An isoleucine on a loop of the flagellar assembly factor FliW lies among leucines and a phenylalanine, part of a greasy surface with charged residues along one edge. FliW from Eubacteriales is the target here, and the binder is an 85-residue miniprotein with an opening loop and two helices. All structures and binding outcomes below are computed predictions, not measurements.

Target sequence: MNDNENKKTIVFPKGIPGFEDHTTFILEKEEDSPIVHLESAKDKEVGFVLFPPQLYFKNYLSKIEFGSEEVEALEITAEDTVEIWAIITLCLSDISKSTVNLRAPIVINPRTNQGFQFILNDENYSSRQQLFVDGQQEDKDRSNEEGAVG

Starting binder: QAYAFKFSEFIEMSPYEILQLLLQILLFLLRRARRRLSRYIKKSEEDDDEDSEESESIMERLRRLIRRLEAAIRRARAMIAKLAQ

Every change is made to the binder. Each mutant is built on the running best, initially the starting design, and compared with it.

## Mutant 1: Three arginines

How do Arg36Glu, Arg61Met and Arg75Leu together affect predicted binding?

Result: They erode it sharply. Binder Arg36 in helix 1 and Arg61 in helix 2 both form salt bridges with target Glu45. Glu36 pairs with target Lys44 instead, Met61 finds no lasting partner, and Leu75 only grazes target Ile95. Binder Arg39 also ends up near the like-charged Lys44. Disrupted charge pairing is a plausible cost, though no change is tested alone.

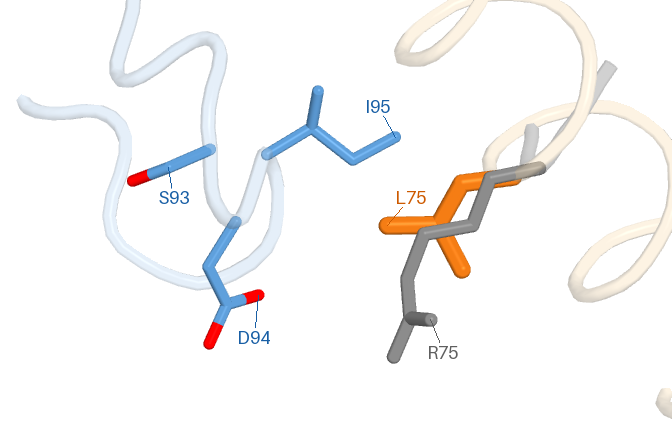
Arg75Leu beside target Ser93, Asp94 and Ile95, with the old side chain gray, the new one orange and target residues blue. Dashes in these pictures mark polar contacts in a single prediction; some don't hold up in repeat predictions, and the text doesn't count them.

## Mutant 2: Position 22

Is Leu22Trp predicted to improve on the running best?

Result: No, it is a step backward. Binder Leu22 in helix 1 rests against target Ile95 and Phe132. Tryptophan keeps Ile95 and reaches the target's Ile88, Leu90, Ser98 and Leu131, but loses Phe132. The large ring may fit less well despite touching more.

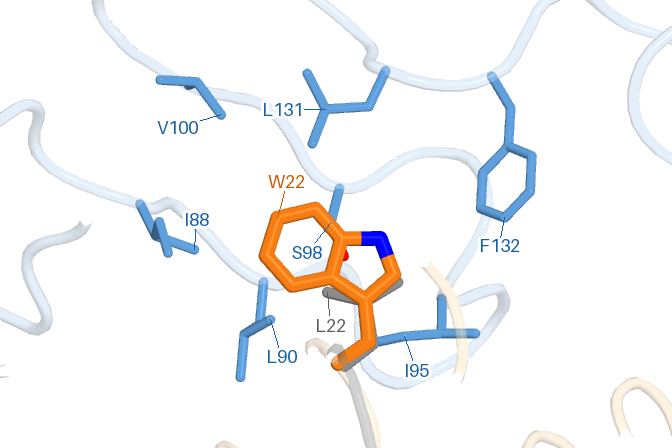
Leu22Trp with target Ile88, Leu90, Ile95, Leu131 and Phe132.

## Mutant 3: Positions 18, 61 and 68

Is Ile18Val with Arg61Ile and Arg68Met a predicted upgrade?

Result: No, a downgrade. Val18 in helix 1 retains isoleucine's contacts with target Leu131 and Phe132 and adds Tyr56. Met68 in helix 2 lies against target Leu92, as arginine does. The clearest loss is the salt bridge to target Glu45, which Ile61 cannot form, making that change the leading suspect.

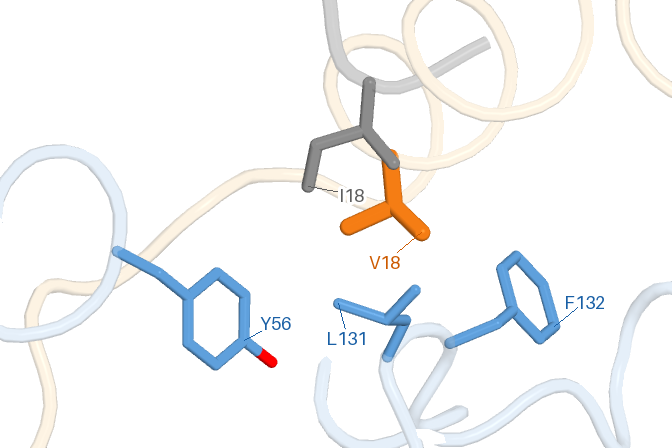
Ile18Val with target Tyr56, Leu131 and Phe132.

## Mutant 4: Positions 5, 32 and 72

Would Phe5Tyr, Arg32Ile and Ala72Ser be expected to raise or lower binding?

Result: Neither; it likely stays about level. Loop position 5 has no stable target contact with either ring. Ile32 in helix 1 still meets target His37 but gives up arginine's salt bridge to Glu39 and hydrogen bond to the Lys44 backbone. Ser72 in helix 2 stays against target Leu92 and adds a hydrogen bond to its backbone, so gains and losses may cancel.

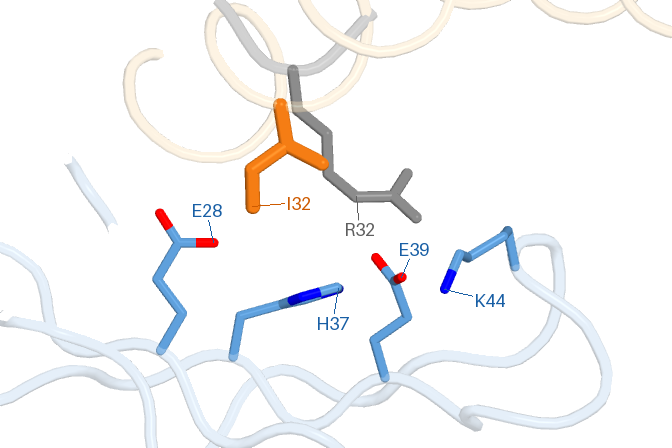
Arg32Ile with target Glu28, His37, Glu39 and Lys44.

## Mutant 5: Position 21

What does Leu21Tyr do to computed binding?

Result: It leaves binding about as it is. Binder Leu21 in helix 1 touches target Ile35. Tyrosine instead meets the target's Pro34, Phe51 and Ile88 and hydrogen-bonds to the Leu50 backbone. The binder shifts, and its Gln24 and Phe28 pick up Ile35, suggesting a different but comparable fit.

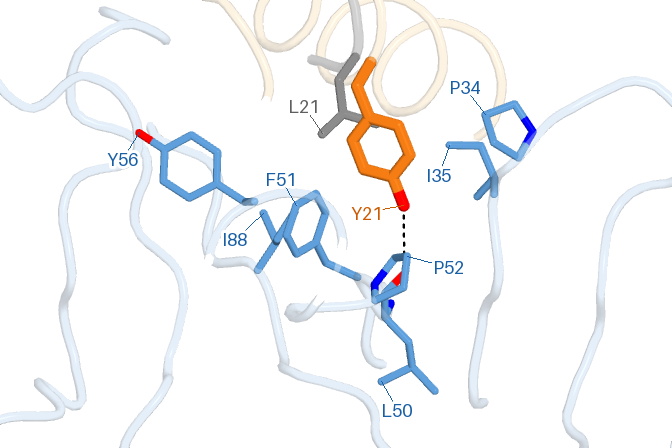
Leu21Tyr with target Pro34, Ile35, Leu50, Phe51 and Ile88.

## Mutant 6: Positions 24, 25 and 69

Do Gln24Phe, Ile25His and Leu69Met make a predicted improvement?

Result: No, a long step backward. Binder Ile25 in helix 1 sits in a hydrophobic patch formed by target Ile35, Val49, Ile88 and Leu90. Histidine loses Ile88 and brings polar atoms among the rest, a likely penalty. Phe24 settles against target Ser33, Met69 keeps leucine's contact with target Leu92, and the binder shifts, so the cause remains uncertain.

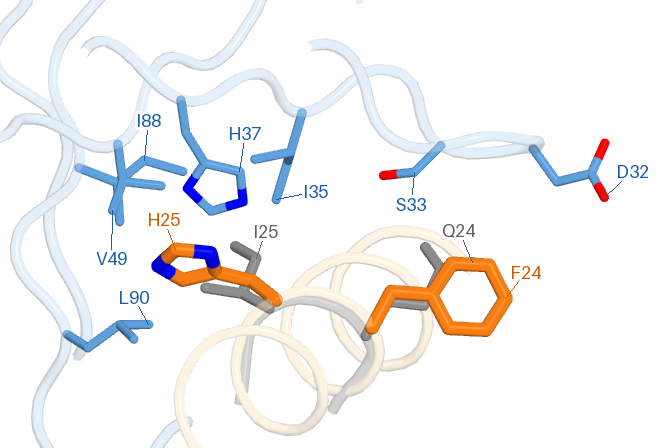
Ile25His and Gln24Phe with target Ser33, Ile35, Val49, Ile88 and Leu90.

## Mutant 7: Positions 5, 10 and 22

Are Phe5Asn, Phe10Asp and Leu22Tyr an upgrade in the predictions?

Result: No, more of a sidegrade. Position 5 remains free of the target. In the same loop, Asp10 loses phenylalanine's contact with target Phe57 and the backbone hydrogen bond to Lys58. Tyr22 keeps target Ile95, adds Leu90 and hydrogen-bonds to the Cys91 backbone. Like tryptophan it leaves target Phe132, but here binder Met79 takes up that contact, which may help compensate.

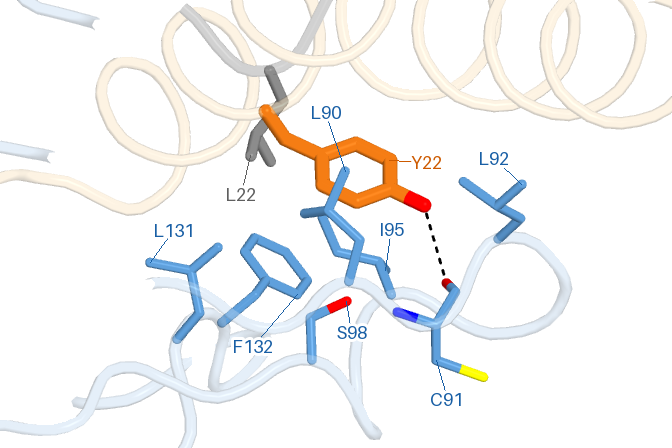
Leu22Tyr with target Leu90, Cys91, Ile95 and Phe132.

## Mutant 8: Position 76

Relative to the running best, would Ala76Met raise or lower predicted binding?

Result: Lower it, most likely. Binder Ala76 in helix 2 only brushes target Ile95. Methionine reaches it, as does binder Leu26, but binder Met79 loses its hold there. The longer side chain seems to displace a neighbor in an already occupied space.

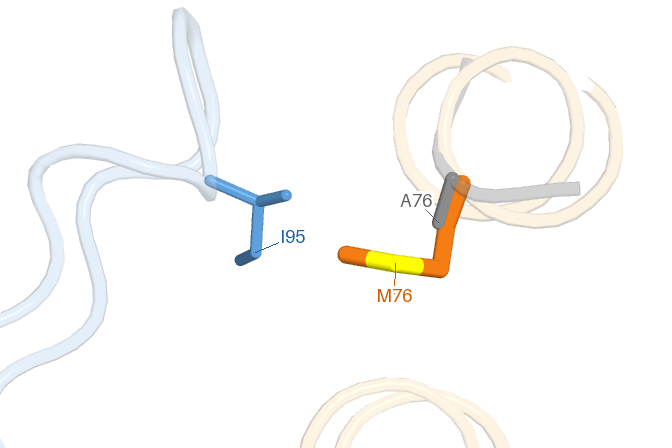
Ala76Met beside target Ile95.

## Mutant 9: Positions 22, 61 and 79

How do Leu22Thr, Arg61His and Met79Ile alter modelled binding?

Result: They erode it severely. The mutant cannot be placed reliably on the target, so its contacts offer no explanation. In the running best, binder Leu22 and Met79 both meet target Ile95, while Arg61 pairs with target Glu45. Disturbing the greasy and charged regions together may be too much.

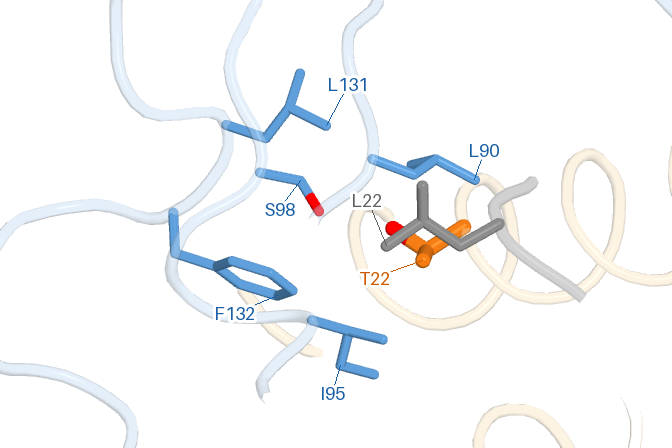
Leu22Thr with target Leu90, Ile95, Leu131 and Phe132.

## Mutant 10: Position 25

Is Ile25Gln expected to improve on the running best?

Result: No, it falls far behind. Glutamine touches the same target residues as isoleucine: Ile35, Val49, Ile88 and Leu90. Its amide, however, must shed water to lie among side chains that offer no hydrogen bonds. This single change suggests that the patch penalizes polarity even when contacts persist.

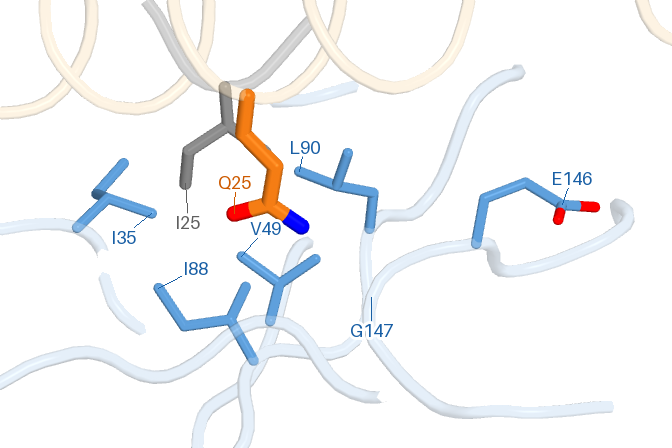
Ile25Gln with target Ile35, Val49, Ile88 and Leu90.

## Mutant 11: Position 7

Is Phe7Pro a computed upgrade?

Result: No, just a sidegrade. Binder Phe7 lies against target Phe57, whereas proline meets target Val133, and binder Phe5 finds target Tyr125. The opening loop appears able to exchange one hydrophobic contact for another.

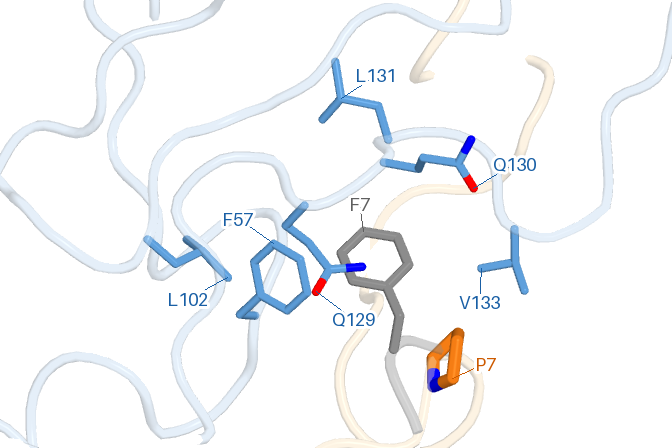
Phe7Pro with target Phe57, Leu102 and Val133.

## Mutant 12: Positions 12, 25 and 26

Should Glu12Asp, Ile25Val and Leu26Asp raise or lower predicted binding?

Result: Lower it, and by a lot. Asp12 in the loop forms a salt bridge with target Lys58 but loses the backbone hydrogen bond to Tyr56. Val25 no longer reaches target Ile88, and binder Leu22 loses target Phe132. Asp26 in helix 1, like leucine, only skirts the target's Leu90, Leu92 and Ile95. A charge beside those greasy residues could be costly, though its effect is not isolated.

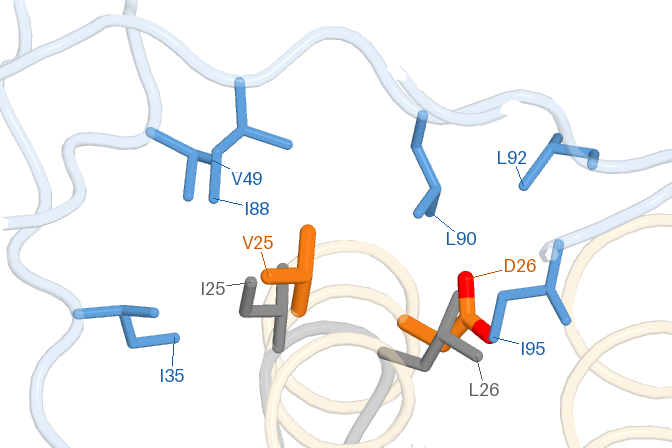
Ile25Val and Leu26Asp with target Ile35, Val49, Ile88, Leu90, Leu92 and Ile95.

## Mutant 13: Positions 5, 7 and 15

What effect do Phe5Leu, Phe7Leu and Pro15Val have on predicted binding?

Result: They leave it much as it is. Leu5 has no lasting partner, while Leu7 keeps target Phe57 and adds Val133. In helix 1, Val15 meets target Phe132, which proline only grazes, and also Gln136. These extra contacts bring no evident benefit.

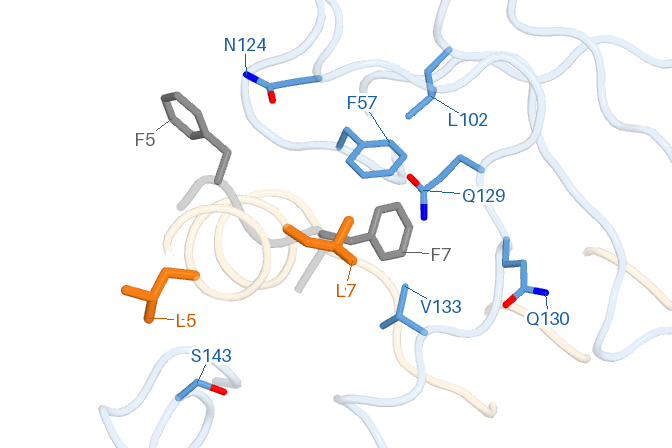
Phe7Leu and Phe5Leu with target Phe57, Leu102, Gln129 and Val133.

## Mutant 14: Position 72

Does Ala72Leu improve on the running best in the model?

Result: No, it is a major step backward. Binder Ala72 sits against target Leu92. Leucine also reaches target Ile95, but the binder shifts and its Leu69 loses Leu92. Since serine is tolerated here in mutant 4, the likely problem is bulk.

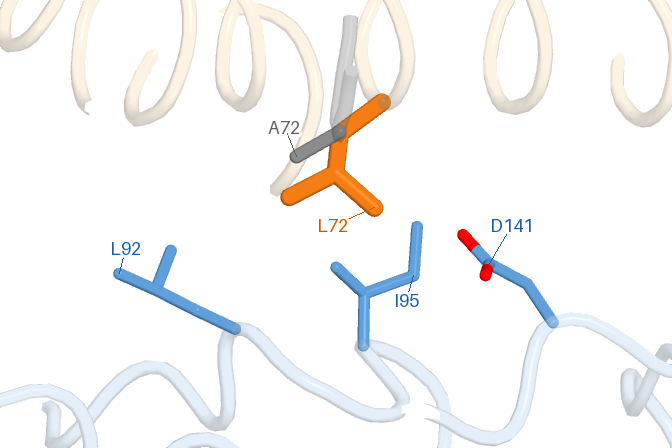
Ala72Leu with target Leu92 and Ile95.

## Mutant 15: Position 75

Is Arg75Gln a predicted upgrade?

Result: Yes, an upgrade. Binder Arg75 in helix 2 makes only glancing contact with target Asp94. Glutamine lies against target Ile95 and hydrogen-bonds to the backbone of Leu92, Ser93 and Ile95. Binder Met13 also gains target Phe51. The amide probably suits this spot because the target loop offers backbone partners. Arg75Gln is carried forward in the new running best.

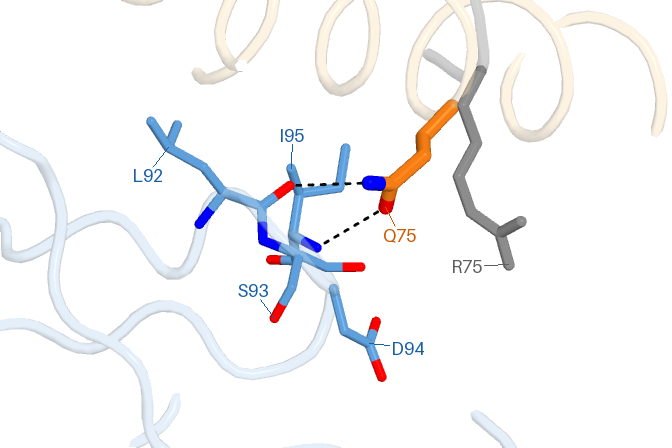
Arg75Gln with target Leu92, Ser93, Asp94 and Ile95.

## Mutant 16: Position 3

Would Tyr3Glu be expected to raise or lower binding?

Result: Neither, most likely. Binder Tyr3, early in the loop, has no stable contact, and glutamate merely brushes target Asn124. A few contacts form elsewhere, but this position seems too peripheral to matter much.

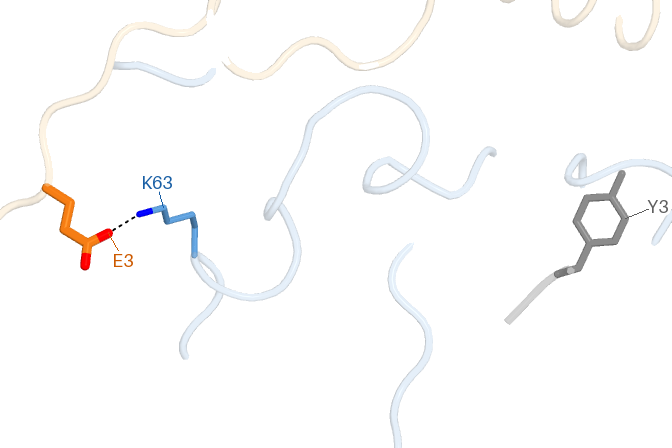
Tyr3Glu with target Lys63, the old binder laid onto the new pose.

## Mutant 17: Positions 5, 12 and 28

How do Phe5Leu, Glu12Asn and Phe28Ser affect computed binding?

Result: They boost it. Leu5 still has no lasting contact. In the running best, binder Glu12 only skims target Leu55 and Tyr56; asparagine settles against Tyr56 and restores the backbone hydrogen bond seen at the start. In helix 1, Ser28 hydrogen-bonds to target Glu30 and His37, where phenylalanine simply rests against them. Better polar matching may explain the gain, though no single change can be credited. All three join Gln75 in the running best.

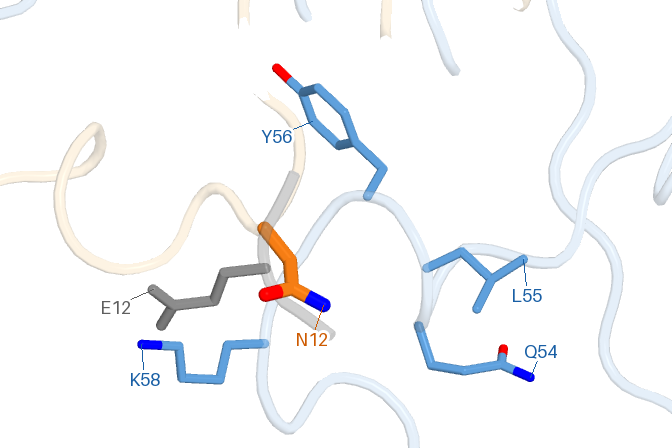
Glu12Asn with target Gln54, Leu55, Tyr56 and Lys58.

## Mutant 18: Positions 9, 26 and 31

Are Glu9Gln, Leu26His and Arg31Thr predicted to be an improvement?

Result: No, the designs are roughly equal. Loop position 9 hardly reaches target Lys58 either way, and His26 keeps leucine's contact with target Leu90, so some polarity is tolerated there. Thr31 in helix 1 loses arginine's salt bridge to target Glu30, perhaps offset by a new hydrogen bond from binder Gln75 to target Asp94.

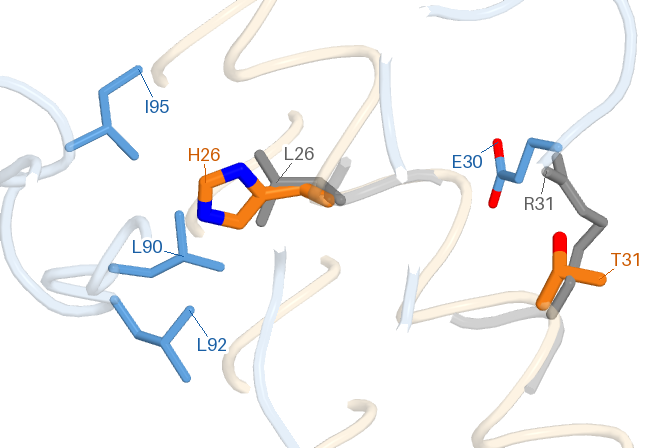
Leu26His and Arg31Thr with target Glu30, Leu90, Leu92 and Ile95.

## Mutant 19: Position 25

Is Ile25Ala an upgrade in predicted binding?

Result: No, more of a sidegrade. Alanine keeps target Ile35 but loses Val49, Ile88 and Leu90, and the contacts do not explain why this costs so little. Polarity may matter more than size here, although the glutamine and histidine mutants are built on an earlier design.

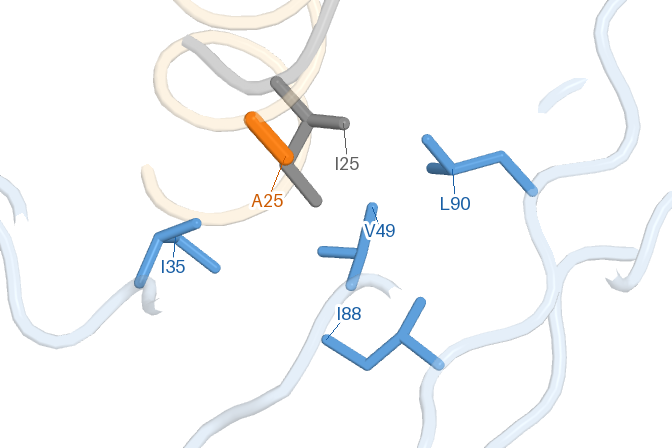
Ile25Ala with target Ile35, Val49, Ile88 and Leu90.

## What the target wants

The overall best is mutant 17, carrying Phe5Leu, Glu12Asn, Phe28Ser and Arg75Gln. It is predicted to bind better than the starting design, and its interface is modelled with confidence.

Final binder: QAYALKFSEFINMSPYEILQLLLQILLSLLRRARRRLSRYIKKSEEDDDEDSEESESIMERLRRLIRRLEAAIRQARAMIAKLAQ

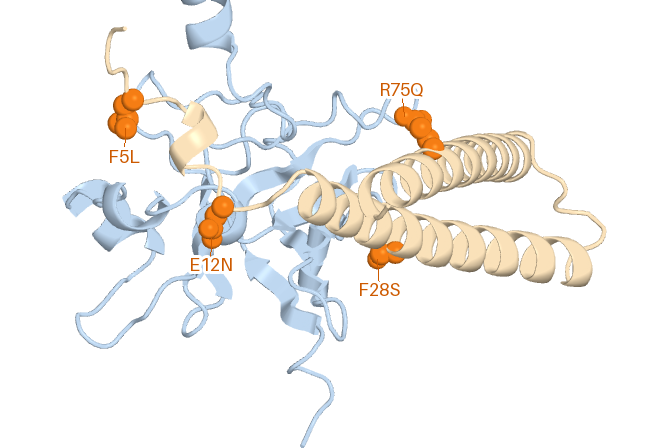
The final complex, with the target pale blue, the binder pale orange and side chains that differ from the start shown as orange spheres.

The predictions favor a nonpolar face on helix 1. Binder Ile18, Leu19, Leu21, Leu22 and Ile25 cover the target surface formed by Ile35, Val49, Phe51, Ile88, Leu90, Ile95, Leu131 and Phe132. Position 25 can shrink to alanine but should avoid polar side chains. Position 22 does better with leucine than tryptophan, though tyrosine is tolerated alongside other changes.

On helix 2, binder Arg68, Leu69, Ala72 and Met79 meet target Leu92 and Ile95. The predictions favor small residues at 72 and 76, and glutamine at 75 to hydrogen-bond with the target's backbone.

At the edges, binder Asn12 beside target Tyr56 and binder Ser28 beside target Glu30 and His37 are favored as part of one combined mutant. Binder Arg61 looks worth keeping opposite target Glu45, since every mutant replacing it fares worse, though always with other changes. Binder positions 3, 5 and 7 appear permissive. Above all, the predictions argue against polar groups in the hydrophobic patch and extra bulk beside target Leu92 and Ile95.